User: The target is a plasmid stabilization system protein from Bacteroidota.

Target sequence: MNYTRIVKPEAELDILRSAQWYERKQQDLGLRFLDEVEEKLDLITSNPLHYQVRYNTIRFSLIKHFPYAIHFIVEDKNVVVLAVLGTREDPDKWQ

Starting nanobody, numbered sequentially: QVQLVESGGGLVQPGRSLRLSCAASGYIFDYPRTAWYRQAPGKQRELVASIIADGFTKYADSVKGRFTISRDNGKNTVYLQMNSLKPEDTAVYYCNVGWGTYWGQGTQVTVSS

Structure prediction before any mutation:
Amino acid sequence: MNYTRIVKPEAELDILRSAQWYERKQQDLGLRFLDEVEEKLDLITSNPLHYQVRYNTIRFSLIKHFPYAIHFIVEDKNVVVLAVLGTREDPDKWQ
Amino acid sequence: QVQLVESGGGLVQPGRSLRLSCAASGYIFDYPRTAWYRQAPGKQRELVASIIADGFTKYADSVKGRFTISRDNGKNTVYLQMNSLKPEDTAVYYCNVGWGTYWGQGTQVTVSS
Repeated sequence: MNYTRIVKPEAELDILRSAQWYERKQQDLGLRFLDEVEEKLDLITSNPLHYQVRYNTIRFSLIKHFPYAIHFIVEDKNVVVLAVLGTREDPDKWQ
Repeated sequence: QVQLVESGGGLVQPGRSLRLSCAASGYIFDYPRTAWYRQAPGKQRELVASIIADGFTKYADSVKGRFTISRDNGKNTVYLQMNSLKPEDTAVYYCNVGWGTYWGQGTQVTVSS
């Protein structure tokens, strides 16, 4: 099944800001974060219905080695990525 | 809404260079990630290079050191400089904006002796 992926501008900014934050902490850590985001986005796009609906129609998928989740919905043939957000413990644990 | 038009493809001999351009009709500043993908006959589409804003670039292992992605926000254009071309670089090259949100129609690159 071929889904079209739409990443909302706000979600793109989420990704960029988080990658920049990690890169300031350690060289290439932002690049590693971006690699894992891309891998997860591809997995979601290939089989979006595999992921549980958590709230209304919104589904979450965790990034493999970073405490972040991709928030998305499925509308017909579209996977719409709404946000990429840290877990609720992220600000307290990472600062 | 963004529409993307690739240009600069063609037939070249191995070892030569090409520069691909991707002109956008909409404002791409809101989409920090831009990328080039390629698809060879019988293969799945693969990432060639991506650039996010001004700081993060990524290249497929097969093109590292030979290809350079760049972006000119003032001209609303994304570039792929392809040096030392090899027959295995033969593919249709696609411009992508927004982590897969917008795609161009593709431009053919053929590298043949």

Advisor: All structures and binding outcomes here are computer predictions, not measurements.

User: What does replacing the binder's R with Y at position 33, in CDR1, do?

Advisor: It is predicted to be harmless, though no better, so R33 stays. The arginine's salt bridge to target E38 and backbone hydrogen bond to target E12 disappear. Binder W99 takes over from Y37 in hydrogen bonding to E38, which may partly compensate.

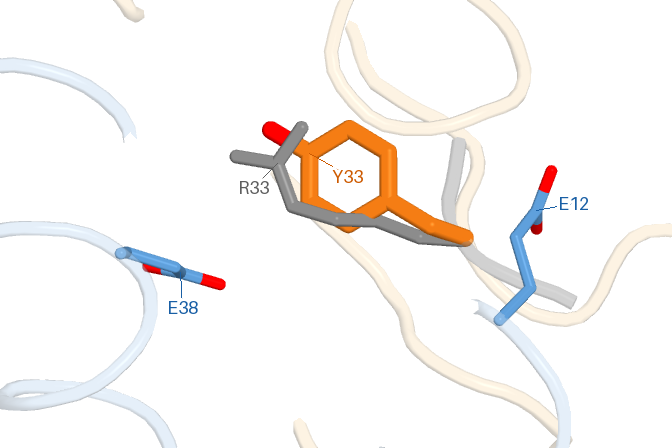
R to Y at position 33 beside E12 and E38, with old side chains gray, new ones orange and target residues blue. Only one of the repeated predictions is pictured each time, with dashes for its possible hydrogen bonds; the description keeps to bonds found in a majority of the models.

User: And W to M at position 99, in CDR3?

Advisor: Predicted binding is far weaker. W99 lies against target V7, E12, I15, L34, E38 and L41, and its backbone hydrogen bonds to R5. The methionine variant cannot be placed reliably, suggesting that a slim, flexible chain cannot substitute for the broad ring.

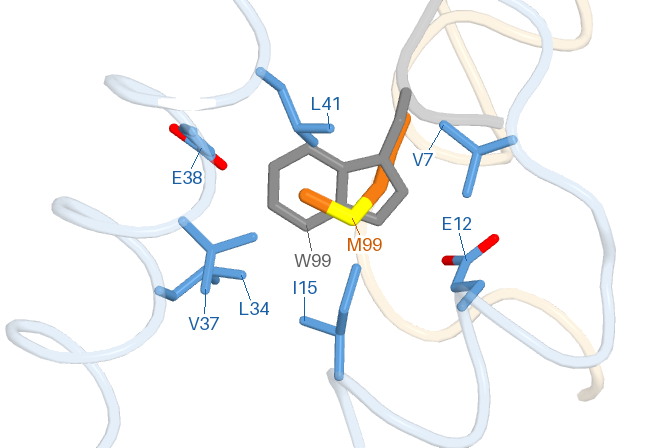
W to M at position 99, with target V7, I15, L34 and L41.

User: What about D to L at position 30, F to G at 56, T to R at 57 and G to S at 98?

Advisor: The modelled interface deteriorates sharply, leaving no dependable binding arrangement. F56, in CDR2, covers target helix residues L16, A19, Q20, E23, G30, L31 and L34, while the other replaced residues only graze the target. Losing that ring is the likeliest cause, although this step cannot isolate it.

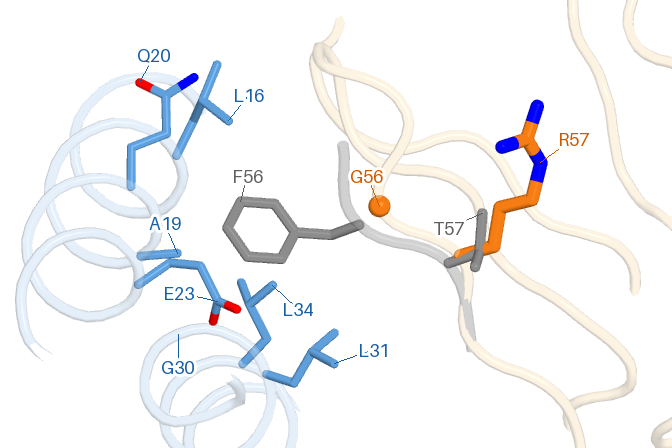
F to G at 56 and T to R at 57, overlaid on the earlier pose near target L16, L31 and L34.

User: G to D at position 98 alone?

Advisor: This is predicted to be very harmful. The glycine sits lightly by target V7 and E12, and aspartate puts a negative charge beside E12, probably causing repulsion. Binder Y31 and T101 also lose packing contacts.

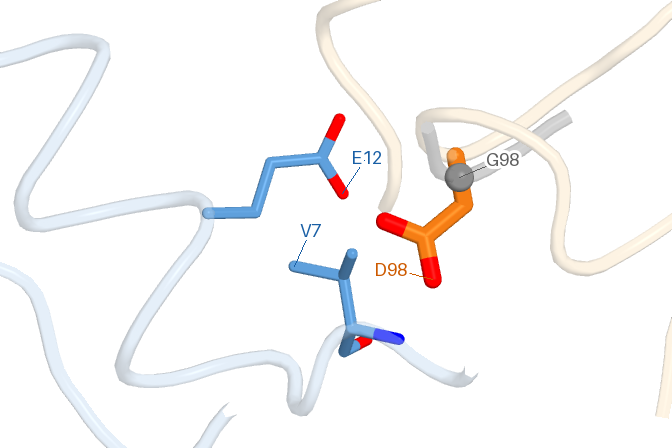
G to D at position 98, with target V7 and E12.

User: A to L at position 53, in CDR2?

Advisor: Predicted binding is essentially unchanged. Alanine rests against target L16, whereas leucine finds no lasting contact, so the extra bulk seems to add nothing. A53 stays.

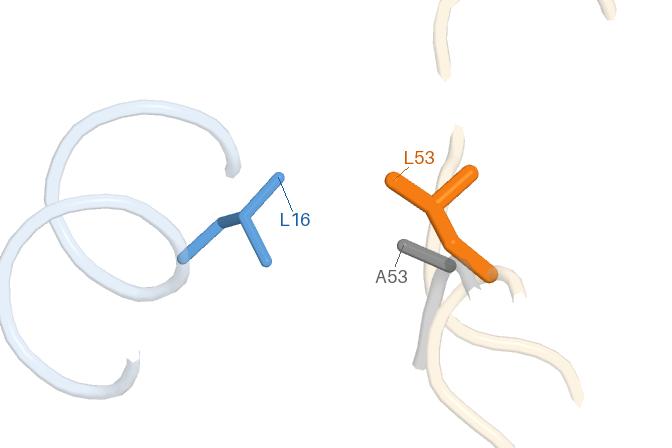
A to L at position 53, with target L16.

User: F to R at position 56?

Advisor: The variant is predicted to bind far worse, with no trustworthy placement. A charged side chain presumably suits the largely hydrophobic patch around target L16, L31 and L34 much less than phenylalanine does.

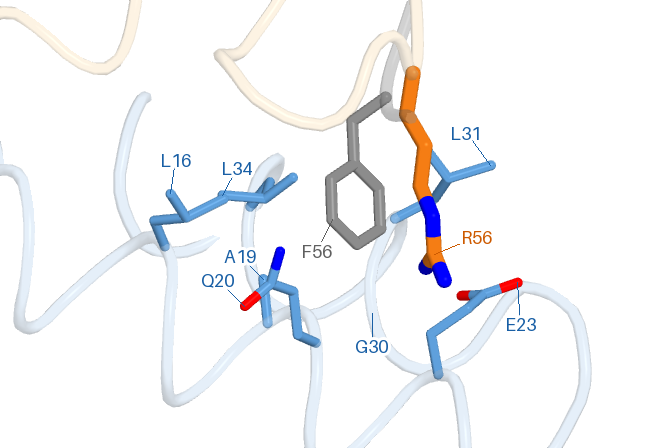
F to R at position 56, overlaid on the earlier pose near target L16, L31 and L34.

User: And F to R at 56 together with D to E at 30, G to A at 98 and T to I at 101?

Advisor: Predicted binding is again far weaker, and the binder's placement uncertain. R56 does that alone, so we learn only that the other replacements do not rescue it.

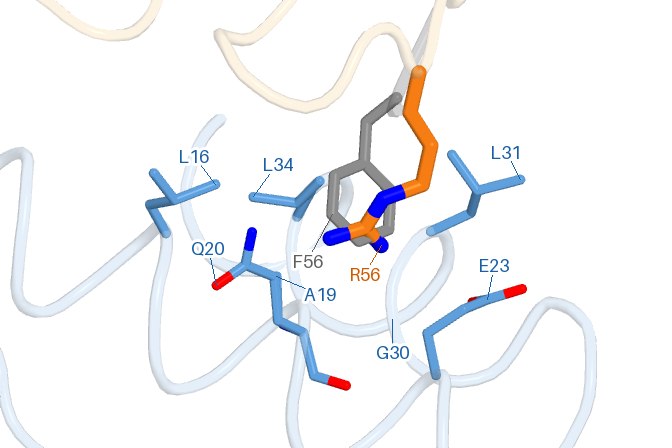
F to R at position 56 in the combined variant, overlaid on the earlier pose near target L16, L31 and L34.

User: T to S at position 101, in CDR3?

Advisor: The modelled interface improves, making this the best design so far. Threonine leans on target I6 and hydrogen bonds to V7's backbone. Serine instead bonds to R5's backbone, including a backbone-to-backbone link. Binder W99 gains hydrogen bonds to E12 and E38, though Y31 and Y37 lose contacts. Dropping the methyl group may let the loop settle better along the target strand.

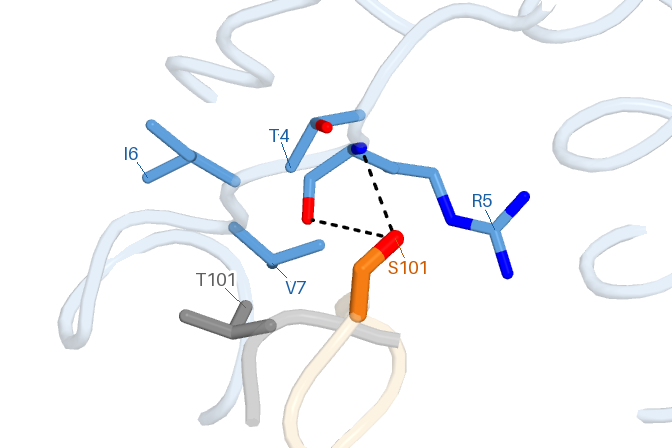
T to S at position 101, with target R5, I6 and V7.

User: Next, Y to F at position 31, I to T at 52, D to Y at 54 and F to L at 56?

Advisor: Together they are predicted to be very harmful. T52 shifts from target L34 to L16, and Y54 settles against L16 and Q20, but L56 keeps only E23 and L31 of the ring's contacts. That reduced coverage is a plausible cause, though not a proven one.

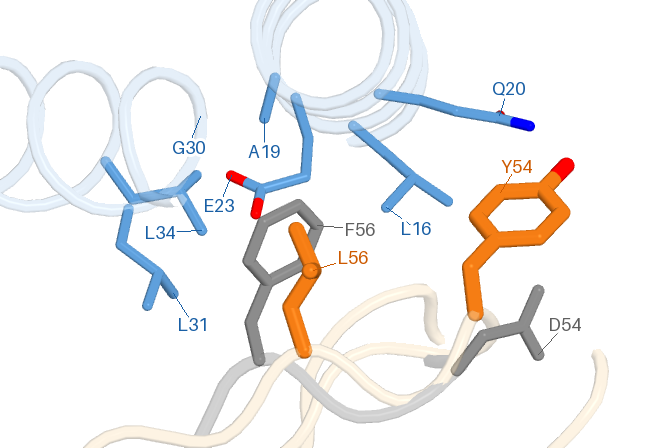
F to L at 56 and D to Y at 54, with target L16, Q20, E23 and L31.

User: What about Y to F at position 31, R to Y at 33, I to V at 52 and G to E at 55?

Advisor: Predicted binding is stronger, and all four replacements carry forward. F31 now presses against target E12, V52 preserves the contact with L34, and E55 adds a hydrogen bond to Q20 where glycine had no stable contact. Y33 gives up the E38 salt bridge, and S101 trades its bonds to R5 for one to V7. No single replacement can be credited.

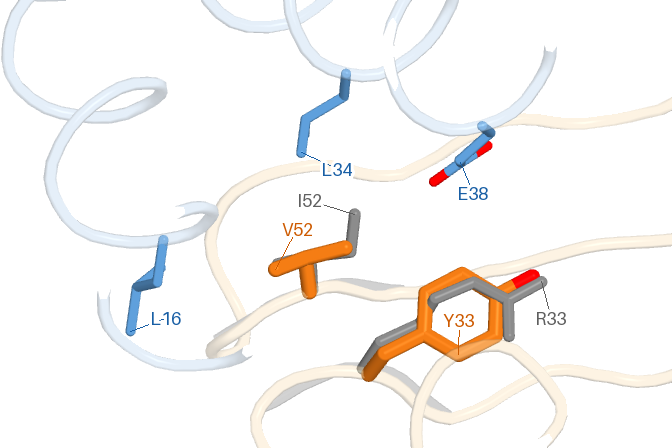
I to V at 52 and R to Y at 33, with target L16, L34 and E38.

User: F to L at position 31, E to T at 55, F to M at 56 and G to W at 98?

Advisor: This combination is predicted to bind far worse. L31 of the binder loses target E12, and T55 loses the Q20 hydrogen bond. M56 retains most of the ring's contacts, while W98 packs and hydrogen bonds with E12. Those losses or crowding at 98 could be responsible, but the effects cannot be separated.

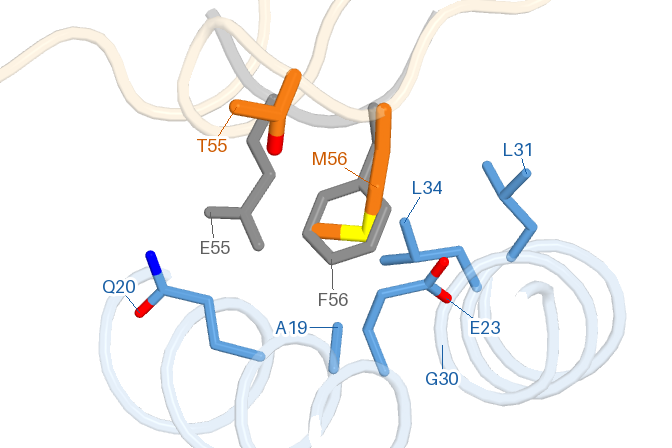
F to M at 56 and E to T at 55, with target Q20, E23, L31 and L34.

User: P to S at position 32, in CDR1?

Advisor: It is predicted to be harmless but no gain, so P32 stays. Serine exchanges packing against target E12 and L16 for a hydrogen bond to E12. Binder Y27 and F31 gain contacts while W99 loses its bond to E38, and the changes apparently balance.

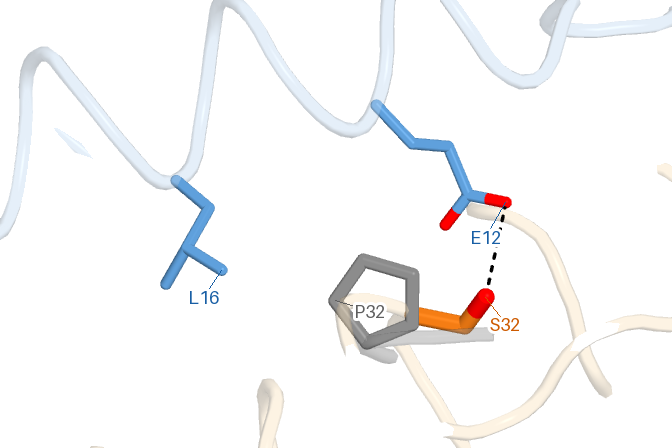
P to S at position 32, with target E12 and L16.

User: P to K at position 32, with T to M at 34?

Advisor: The pair is predicted to be helpful and gives the best design so far. K32 keeps the packing against target E12 and L16 and adds a backbone hydrogen bond to E12, plausibly because proline lacks the amide hydrogen to donate. Binder Y33 now hydrogen bonds to E12 and E38, W99 releases E38, and F29 meets target P9. M34 has no lasting target contact, but an indirect contribution remains possible.

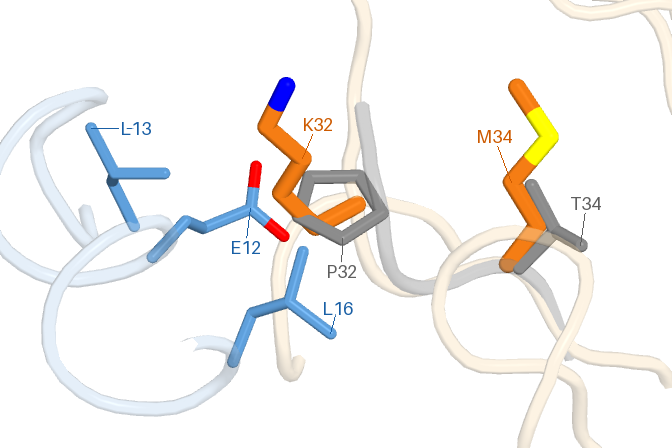
P to K at 32 and T to M at 34, with target E12, L13 and L16.

User: Y to R at position 33, with W to Y at 99?

Advisor: The modelled interface deteriorates. R33 restores the salt bridge to target E38, but the backbone bonds from positions 32 and 33 to E12 vanish. Y99 keeps most of tryptophan's contacts yet misses target L34. The smaller ring may fill the site less well, though either replacement could be responsible.

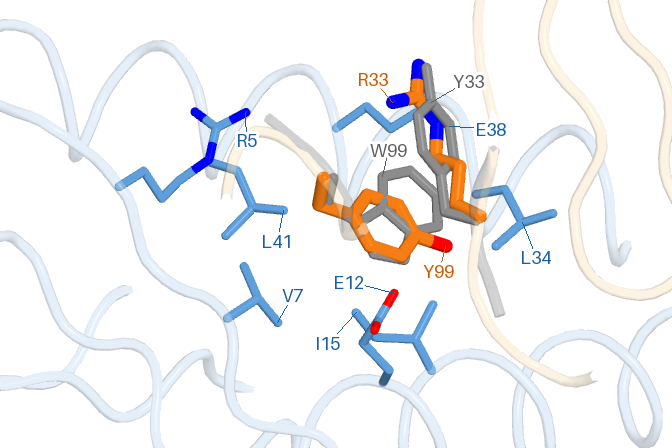
W to Y at 99 and Y to R at 33, with target E12, I15, L34 and E38.

User: Y to N at position 27, D to R at 30, F to V at 31 and S to E at 101?

Advisor: Predicted binding is far weaker. The replaced CDR1 residues are peripheral before and after. E101 touches target I6 but lacks serine's hydrogen bond to V7, and binder Y33 and Y37 both lose their bonds to E38. These losses may explain the decline, without identifying which replacement causes it.

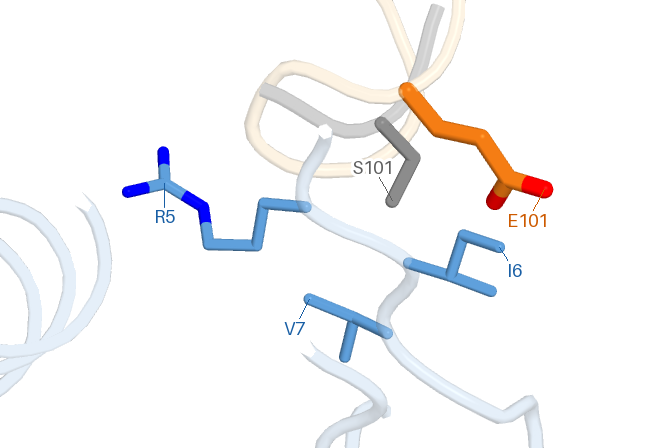
S to E at position 101, with target R5, I6 and V7.

User: A to G at position 53?

Advisor: The modelled interface is about as good as before, and A53 stays. Glycine only brushes target L16, so alanine's contact there appears dispensable.

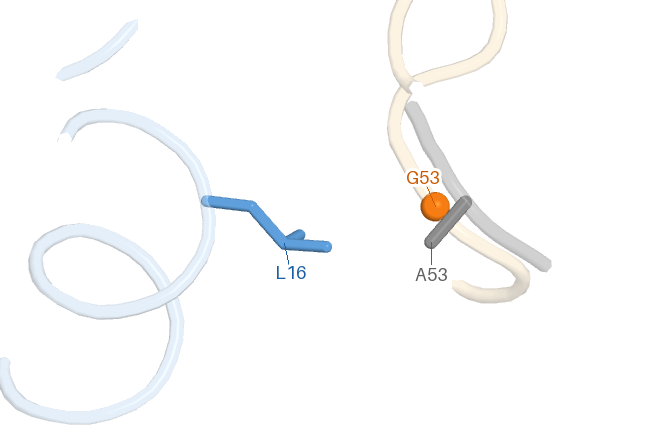
A to G at position 53, with target L16.

User: Which design is best overall, and what does this target want?

Advisor: The best carries F31, K32, Y33, M34, V52, E55 and S101. It has a confidently modelled interface and is predicted to bind far better than the start.

Final sequence: QVQLVESGGGLVQPGRSLRLSCAASGYIFDFKYMAWYRQAPGKQRELVASIVADEFTKYADSVKGRFTISRDNGKNTVYLQMNSLKPEDTAVYYCNVGWGSYWGQGTQVTVSS

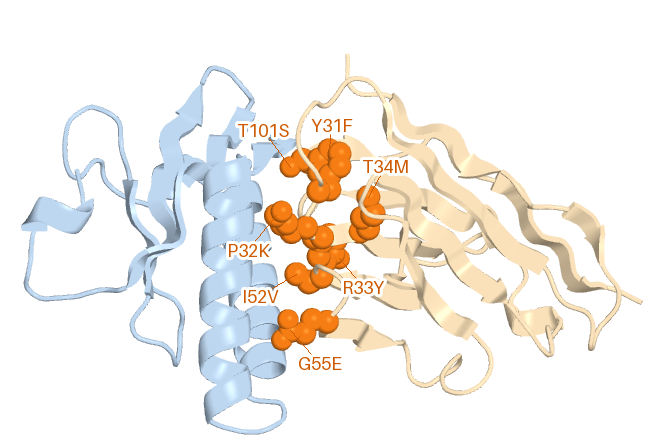
The final complex, with the target pale blue, the binder pale orange and side chains differing from the start as orange spheres.

The predictions favor two aromatic anchors: binder F56 across the target's L16, L31 and L34 patch, and W99 among V7, I15, L34 and L41. Every variant replacing either is predicted to bind worse, though most include other replacements.

Around these, they favor a small serine at 101 along the target strand, and K32 and Y33 offering backbone hydrogen bonds to target E12. The best design also pairs binder Y33 and Y37 with target E38, E55 with Q20, and K58 with D35, although these bonds are not tested in isolation. Position 53 tolerates glycine, alanine or leucine, and a salt bridge from 33 appears optional. The clearest things to avoid are arginine at 56, methionine at 99 and a negative charge at 98, beside target E12.